Substitutions in an antibody Fv against a STAS domain protein

The starting design is an antibody Fv that sits across two surfaces of its target, a STAS domain-containing protein from a Calditrichota bacterium. VH lies against the strands and VL against a helix. Nothing here is measured in a lab: both the structures and the outcomes are computed predictions.

Target: MEFSYHQTGEVVQVKICGEVGQENIPELMKQMRLLLTKDFREVVFDLTEVPGITSAMIGKFLMFYKNTAARGIRMRIKGVNKGIYGYFQTLRINELFPVEP

Starting design: VH: DVQLQESGPSLVKPSQTLSLTCSVTGDSISKKRWSWIRKFPGNRLEYMGYVSSDGSTLYNPSLKSRISITRDTSKNQYYLDLNSVTTEDTATYYCANGNGFYWGQGTLVTVSA VL: DIVLTQSPATLSVTPGNSVSLSCRASQSVNEALHWYQQKSHESPRLLIKYADILESGIPSRFSGSGSGTDFTLSINSVETEDFGMYFCQQGYKEPFTFGGGTKLEIK

The predicted pose of the binder on its target:
């Protein structure tokens, strides 16, 4: 898993690349915690290069959403493949924040 | 597996532009962030800058307007141009991916008359 | 810029003994502190990312700890292949910066 971000003004663009398995969850949590120390108004997760997602990873996105929502920060996810998009719809995650293919 | 390989001149004269190429295999450079890092004599490391997946760049302010990082996605290569070099720019130059976690083999560039 | 101060500058050790290397940041980098090993004529090799996450393929005798400003790389039972330079790097605030290094050498 590779995780990088770039801030332009009040928007943070986050790119995640590669498979995110259970062994990557500690790194993902640290990265998300580090983002929350930054000053921004919107975060965009680009999952174009993520082939699959686990329930543990979804849980971390939900925890992150809870923290951003509490701070008035907008969150969205883009670039999900059909499998991930369907998984998000089944769990109704797209009702909490925008999820785009 | 992703591999990074630096190429370019080993000797550059003062006031000229140092130009290096990083050839990337095993992944597309348009998908990720790519960096240049240099190591001076005496073991001092300097993060020079990066080009992001969307083509935007960030440069170390210590290099001011002397640095340019560009890419050619059709060749799967990205480049370093460092203008107006002095002997203080003598260093081993590394290309690296991500946050600088995985490095190429490095290339020594000597700046001398 | 965030200054990373590594100590000691040189650490002499007999193989089989354990050591700790220090990295101190001039301001908090939270957990965004990474450790590299560089042997003679080689490129830097990632050992530890985000303070305490061991990189895949790195021997378990390497470990990291710390958060904020004070960080430690520990090597249990140093082996002869462990001698060389060790660098810390912060990835919290741009420009990213490196420590000055600790040379680990045979006693």
């Amino acid at each position: 898993m590779e995780f990088s971000y770039h801030q332009t003004g009040e928007v943070v663009q986050v790119k995640i690349c590669g498979e995110v398995g259970q062994e990557n969850i500690p790194e993902l949590m640290k990265q998300m915690r580090l983002l929350l120390t930054k000053d921004f108004r919107e975060v965009v997760f680009d999952l174009t290069e993520v082939p699959g997602i686990t329930s543990a990873m979804i849980g971390k996105f939900l925890m992150f959403y809870k923290n951003t929502a509490a701070r008035g920060i907008r969150m969205r996810i883009k670039g999900v493949n059909k499998g991930i998009y369907g998984y998000f719809q089944t769990l109704r995650i797209n009702e909490l924040f925008p999820v785009e293919p | 597996d992703v591999q990074l390989q630096e190429s370019g001149p080993s000797l550059v004269k003062p006031s000229q532009t140092l130009s290096l190429t990083c050839s990337v295999t095993g992944d597309s450079i348009s998908k990720k962030r790519w960096s240049w890092i240099r190591k001076f004599p005496g073991n001092r490391l300097e993060y020079m800058g990066y080009v992001s997946s969307d083509g935007s760049t960030l440069y170390n302010p210590s290099l001011k307007s002397r640095i340019s990082i560009t890419r050619d996605t059709s060749k799967n290569q990205y480049y370093l141009d460092l203008n107006s070099v002095t002997t203080e720019d003598t260093a081993t130059y590394y290309c690296a991916n991500g946050n600088g976690f995985y490095w190429g083999q490095g290339t020594l560039v000597t700046v001398s008359a | 810029d965030i200054v990373l101060t590594q100590s000691p500058a040189t650490l002499s050790v007999t193989p089989g003994n354990s050591v700790s290397l220090s990295c101190r940041a001039s301001q908090s980098v939270n957990e965004a502190l990474h450790w590299y090993q560089q042997k003679s004529h080689e490129s830097p090799r990632l050992l530890i990312k985000y303070a305490d996450i061991l990189e895949s393929g790195i021997p378990s005798r390497f470990s990291g700890s710390g958060s904020g400003t004070d960080f430690t790389l520990s090597i249990n039972s140093v082996e002869t292949e462990d001698f060389g330079m060790y660098f810390c790097q912060q990835g919290y605030k741009e420009p990213f910066t490196f420590g000055g290094g600790t040379k680990l050498e045979i006693k």

Numbering runs sequentially along each chain rather than by an antibody scheme. VH Lys31 and Lys32 form salt bridges with target Glu49 and Glu2, respectively. On the helix, VL Lys49 pairs with target Glu27, VL Glu31 and Asp52 pair with target Lys30, and several VL side chains gather around target Leu34. Each round is compared with the reference, meaning the best design so far.

Round 1 changes VL glutamate 31 to aspartate, tyrosine 50 to tryptophan and aspartate 52 to arginine, and is predicted to be strongly deleterious. In the reference, the two acids bridge to target Lys30, Glu31 also reaches target Arg33, and Tyr50 lies along the helix. The variant has no reliable pose. Arginine beside a lysine may be repulsive, but the shorter acid or larger ring could also matter.

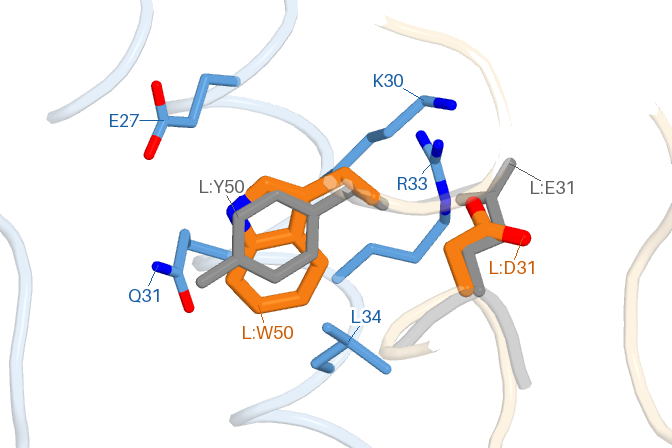
VL Trp50 and Asp31 are overlaid on the reference pose near target Lys30, Arg33 and Leu34, with old side chains gray, new ones orange and target residues blue. The close-ups each come from a single predicted structure, whose polar contacts are dashed; some don't hold up in repeat predictions, and the text doesn't count them.

Round 2 takes VH lysine 31 and asparagine 99 to phenylalanine, and VL isoleucine 53 to glycine. The predicted effect is severely deleterious, and the Fv cannot be placed with confidence. Phenylalanine cannot keep the salt bridge to target Glu49, and glycine has no side chain to lay against target Pro26, Glu27 and Lys30. VH Asn99 only grazes the target, so its share is unclear.

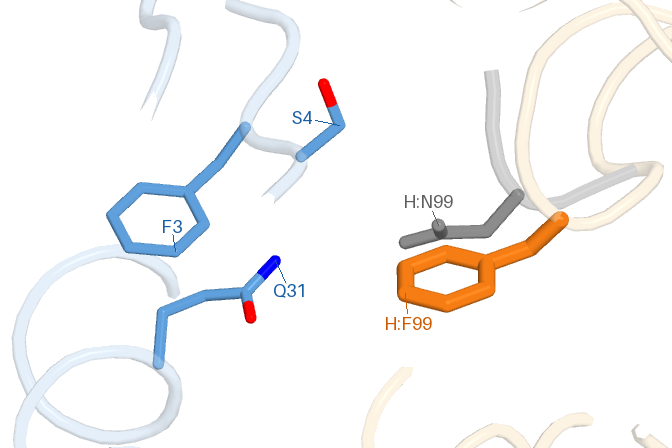
VH Phe99 is overlaid on the reference pose beside target Phe3, Ser4 and Gln31.

In round 3, VH serine 53 to threonine with VL glutamate 31 to leucine is predicted to be highly deleterious. The serine hardly meets target Lys15, whereas the glutamate pairs with target Lys30 and Arg33. Losing the acid seems the likelier cause, though no dependable pose exists to check.

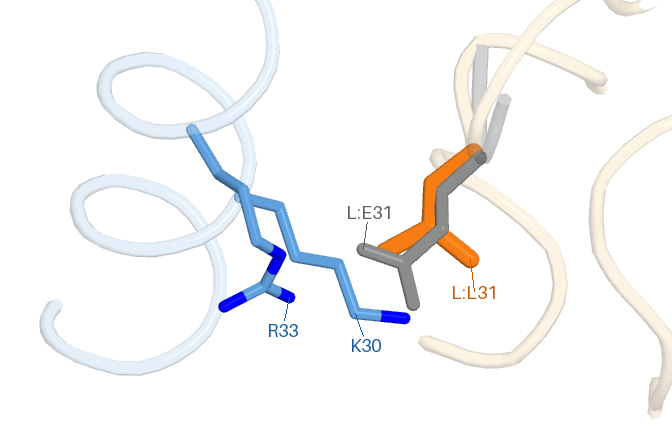
VL Leu31 is shown on the reference pose with target Lys30 and Arg33.

Round 4 changes only VH lysine 32 to tyrosine, which is predicted to be strongly deleterious. The lysine rests against target Glu2 and Cys17 and complements the glutamate's charge. With tyrosine, no convincing pose emerges, suggesting that this spot needs a slender, positive side chain.

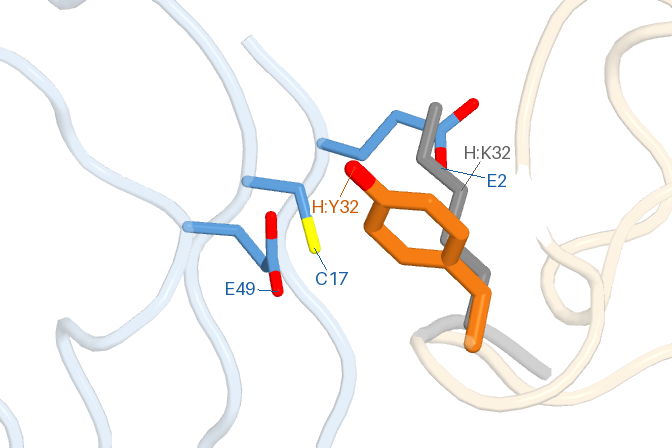
VH Tyr32 is laid onto the reference pose near target Glu2, Cys17 and Glu49.

Round 5 combines VL lysine 49 to asparagine with VL tyrosine 92 to arginine. The prediction is sharply deleterious, with the placement uncertain. Asparagine gives up the salt bridge to target Glu27, while arginine replaces a ring nestled against target Leu34, Thr37 and Lys38 and may repel that lysine. Either could be responsible.

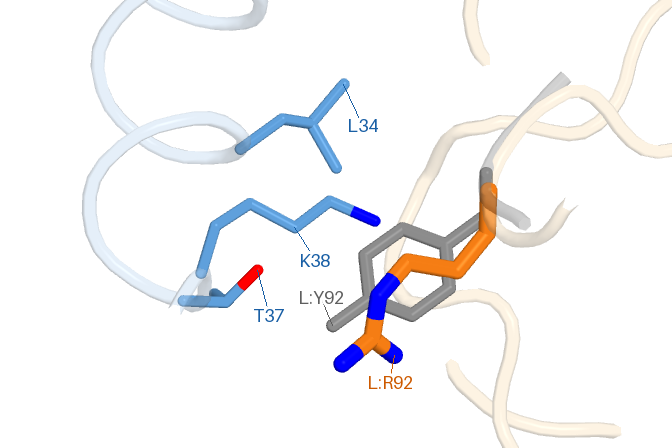
VL Arg92 is overlaid on the reference pose beside target Leu34, Thr37 and Lys38.

Round 6 changes VH serine 52 to threonine, aspartate 54 to glutamate and serine 56 to aspartate. The set is predicted to be beneficial and becomes the reference. Where the serines only brush target His6, Thr52 and Asp56 pack against it, and VH Tyr50 joins them. Enclosing the histidine plausibly outweighs the apparent costs: VH Glu54 approaches the like charge of target Asp46, and VL loses some packing against target Pro26 and Lys30. No substitution can be credited individually.

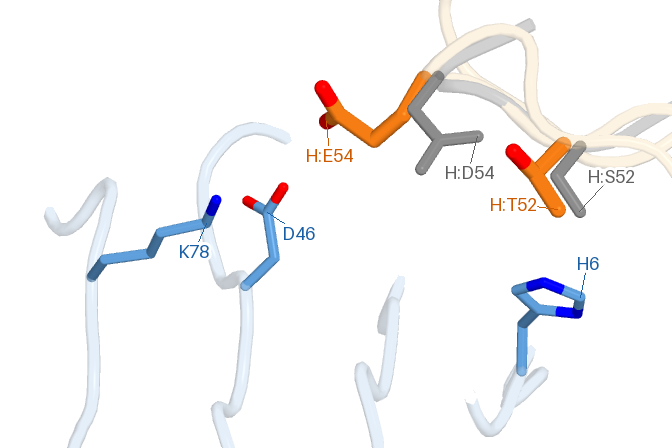
VH Glu54 and Thr52 are shown with target His6, Asp46 and Lys78.

Round 7 brings VH lysine 32 to leucine, VH threonine 57 to valine and VL isoleucine 53 to tyrosine, a combination predicted to be heavily deleterious. No trustworthy pose results. As in round 4, the charge facing target Glu2 disappears, and the new ring may also crowd target Glu27 and Lys30. The threonine has little contact to lose.

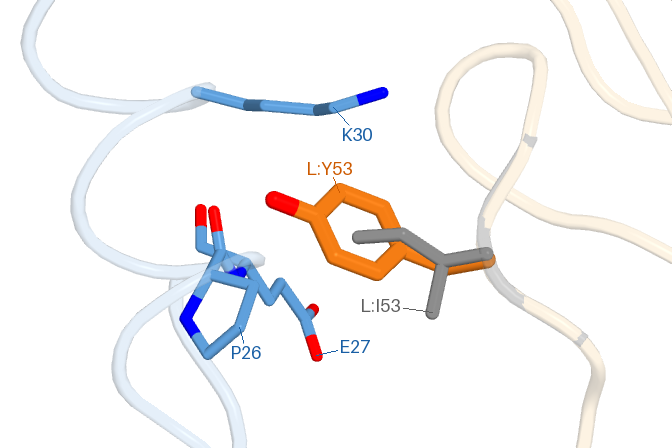
VL Tyr53 is placed on the reference pose near target Pro26, Glu27 and Lys30.

Round 8 pairs VH arginine 33 to lysine with VL tyrosine 50 to leucine. The predicted effect is beneficial, so both carry forward. Lysine keeps the hydrogen bond to the backbone of target Tyr5. Leucine retains the backbone hydrogen bond to target Lys30 and the packing against target Glu27 and Gln31, while trading contact with target Leu34 for packing against Lys30. Smaller side chains may fit more comfortably, but these modest shifts do not fully explain the gain.

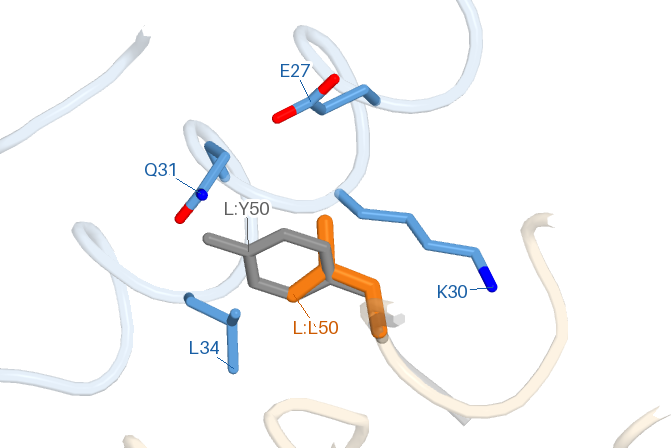
VL Leu50 is shown with target Glu27, Lys30, Gln31 and Leu34.

In round 9, VL asparagine 30 to tyrosine is predicted to be beneficial and joins the reference. Asparagine touches target Leu34, whereas tyrosine reaches Thr37 as well. The ring probably helps by covering more of the helix.

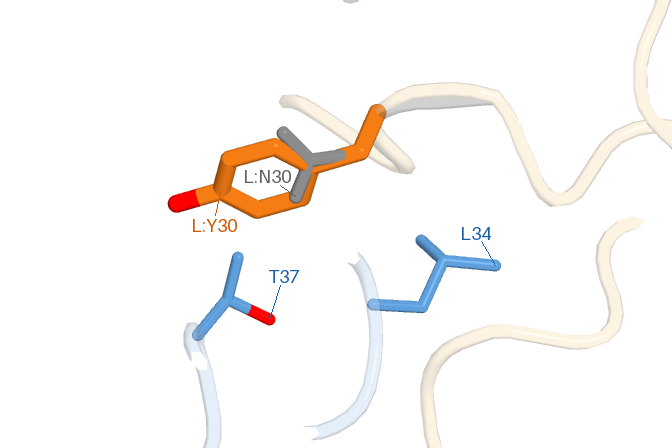
VL Tyr30 appears beside target Leu34 and Thr37.

Round 10 changes VH asparagine 99 to tyrosine, VL aspartate 52 to tyrosine and VL isoleucine 53 to arginine. Together they are predicted to be strongly deleterious. In the reference, Asn99 now hydrogen bonds to the backbone of target Phe3, and the two VL residues engage target Lys30. The variant docks differently, with Tyr99 against target Arg41 and Gly72, Arg53 skimming target Tyr65 and Lys66, and Tyr52 lacking a consistent partner. The original fit presumably no longer works.

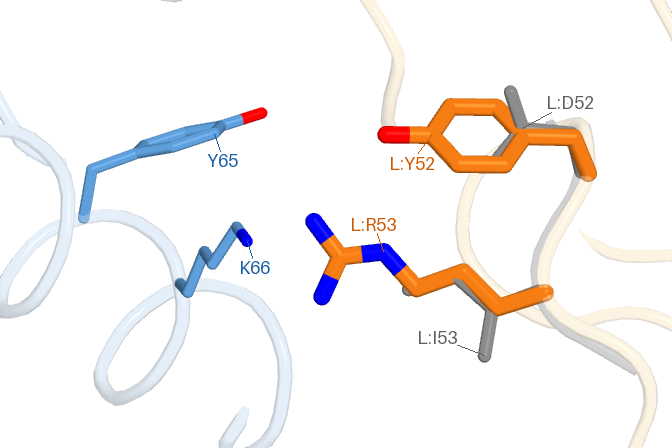
VL Arg53 and Tyr52 are shown with target Tyr65 and Lys66, with the reference binder laid onto the variant's pose.

Round 11 tries VH asparagine 99 to glutamine and VL aspartate 52 to asparagine, with a severely deleterious predicted result. Both look conservative, yet the pose becomes unreliable. An extra methylene could misplace the amide that bonds to target Phe3, and neutralizing the aspartate removes its salt bridge to target Lys30.

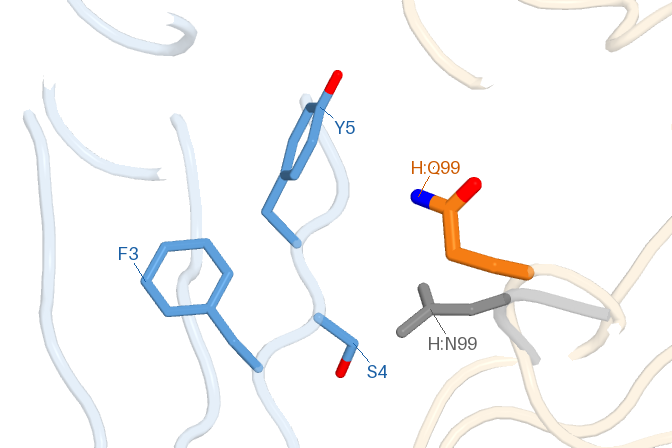
VH Gln99 is overlaid on the reference pose beside target Phe3, Ser4 and Tyr5.

Round 12 changes VH lysine 31 to tryptophan, VH lysine 33 to valine and VL lysine 93 to serine. This is predicted to be highly deleterious, leaving no clear pose. Tryptophan cannot form a salt bridge with target Glu49, and valine's side chain cannot hydrogen bond to target Tyr5. VL Lys93 only skims target Lys38, making it a less likely cause.

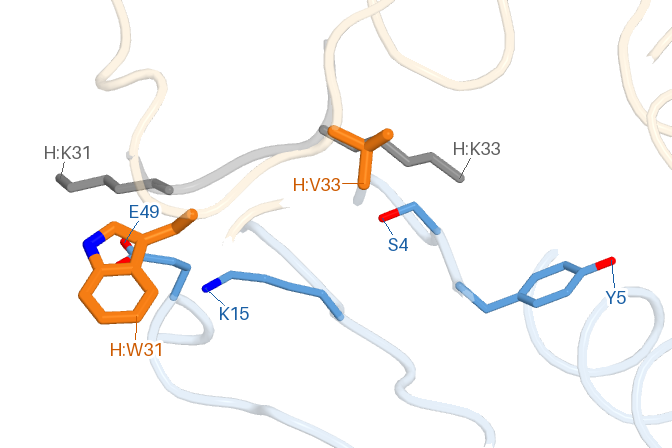
VH Trp31 and Val33 are placed on the reference pose near target Ser4, Tyr5, Lys15 and Glu49.

In round 13, VL tyrosine 30 to glutamate, isoleucine 53 to glycine and tyrosine 92 to methionine are jointly predicted to be strongly deleterious. They remove both rings over target Leu34 and Thr37, along with the side chain against target Pro26. Lost helix coverage is a reasonable explanation, although the variant's own contacts cannot be assigned.

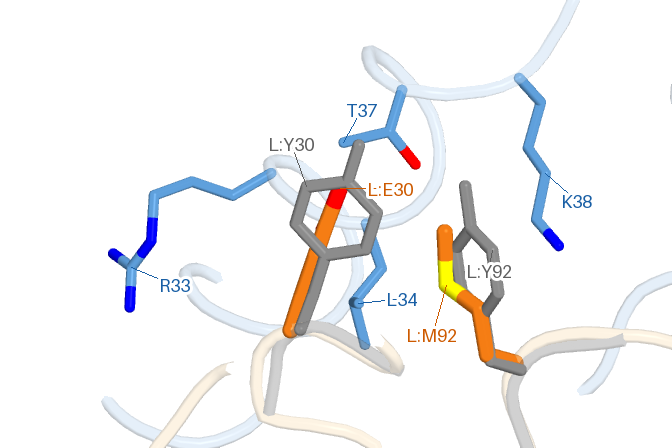
VL Met92 and Glu30 are overlaid on the reference pose with target Arg33, Leu34, Thr37 and Lys38.

Round 14, VL tyrosine 30 to leucine alone, is predicted to be deleterious. Leucine still meets target Leu34 and Thr37, but VL Tyr92 stops packing against Thr37, and VH Ser53 against target Lys15. Since tyrosine outperforms both asparagine and leucine, its broad ring may help seat the rest of the interface.

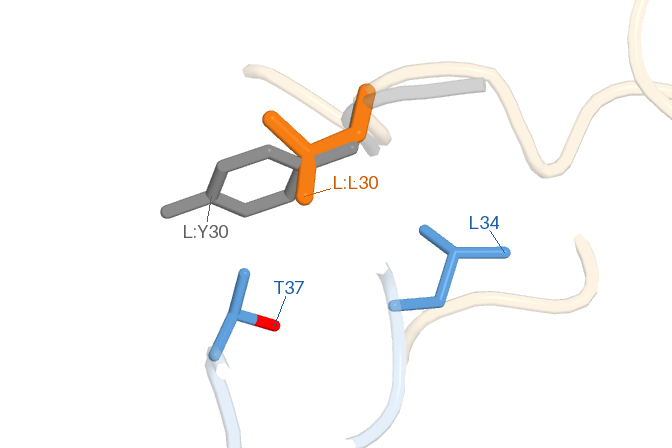
VL Leu30 appears beside target Leu34 and Thr37.

Round 15 takes VH lysine 33 and asparagine 99 to arginine, and the prediction is sharply deleterious. Their bonds to the backbone of target Tyr5 and Phe3 give way to another pose, in which Arg33 pairs with target Glu10 and Arg99 with target Asp39, each also near a target arginine. Earlier references accommodate Arg33, so position 99 is the likelier culprit, though it is not isolated.

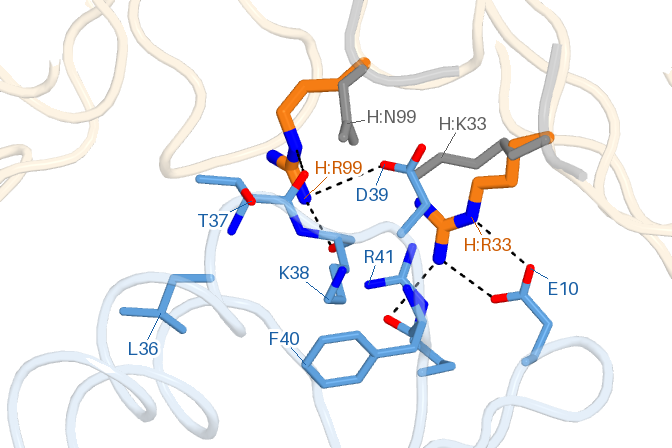
VH Arg99 and Arg33 are shown with target Glu10, Lys38, Asp39 and Arg41, with the reference binder laid onto the variant's pose.

Round 16 changes VH lysine 31 to leucine, tyrosine 50 to serine and aspartate 56 to threonine, and is predicted to be deleterious. Leucine keeps the backbone hydrogen bond to target Lys15 and still touches target Glu49, but the salt bridge is gone. Ser50 and Thr56 lose hold of target His6, and VH Ser53 no longer packs against Lys15. Any of these losses may contribute.

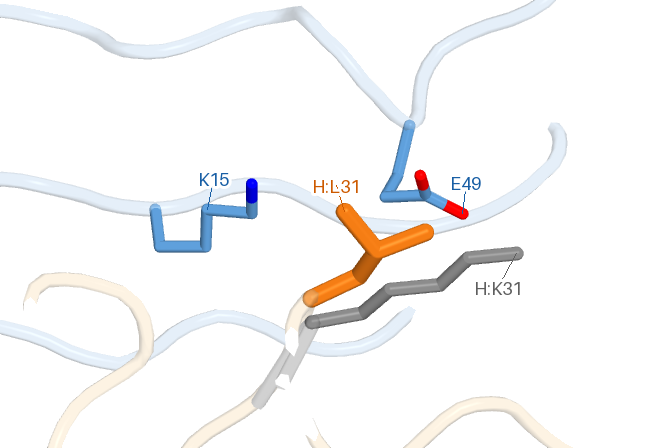
VH Leu31 is shown with target Lys15 and Glu49.

The best design overall is the reference from round 9, predicted to be far better than the start and modelled with a confident interface. Its new residues are VH Lys33, Thr52, Glu54 and Asp56, and VL Tyr30 and Leu50.

Final design: VH: DVQLQESGPSLVKPSQTLSLTCSVTGDSISKKKWSWIRKFPGNRLEYMGYVTSEGDTLYNPSLKSRISITRDTSKNQYYLDLNSVTTEDTATYYCANGNGFYWGQGTLVTVSA VL: DIVLTQSPATLSVTPGNSVSLSCRASQSVYEALHWYQQKSHESPRLLIKLADILESGIPSRFSGSGSGTDFTLSINSVETEDFGMYFCQQGYKEPFTFGGGTKLEIK

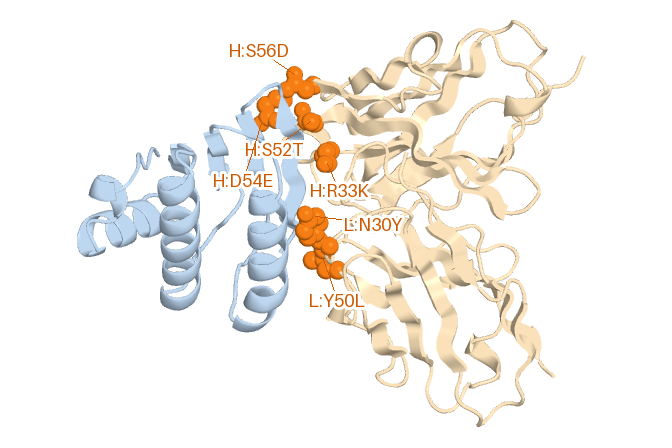
The whole final complex is shown with the target pale blue, the binder pale orange and side chains that differ from the start as orange spheres.

On the strands, the predictions favor lysines at VH 31 and 32 opposite target Glu49 and Glu2, with the cleanest evidence at 32. They also favor hydrogen bonds from VH Lys33 and Asn99 to the target backbone, and VH Tyr50, Thr52 and Asp56 around target His6. On the helix, they favor tyrosines at VL 30 and 92 over target Leu34 and Thr37, aliphatic side chains at VL 50 and 53, and matched charges: VL Lys49 for target Glu27, and VL Glu31 and Asp52 for target Arg33 and Lys30.

The predictions argue against neutralizing or reversing those charges, enlarging VH Asn99, or stripping packing side chains from the helix face. Most of these preferences come from grouped substitutions, so the overall pattern is firmer than the case for any one position.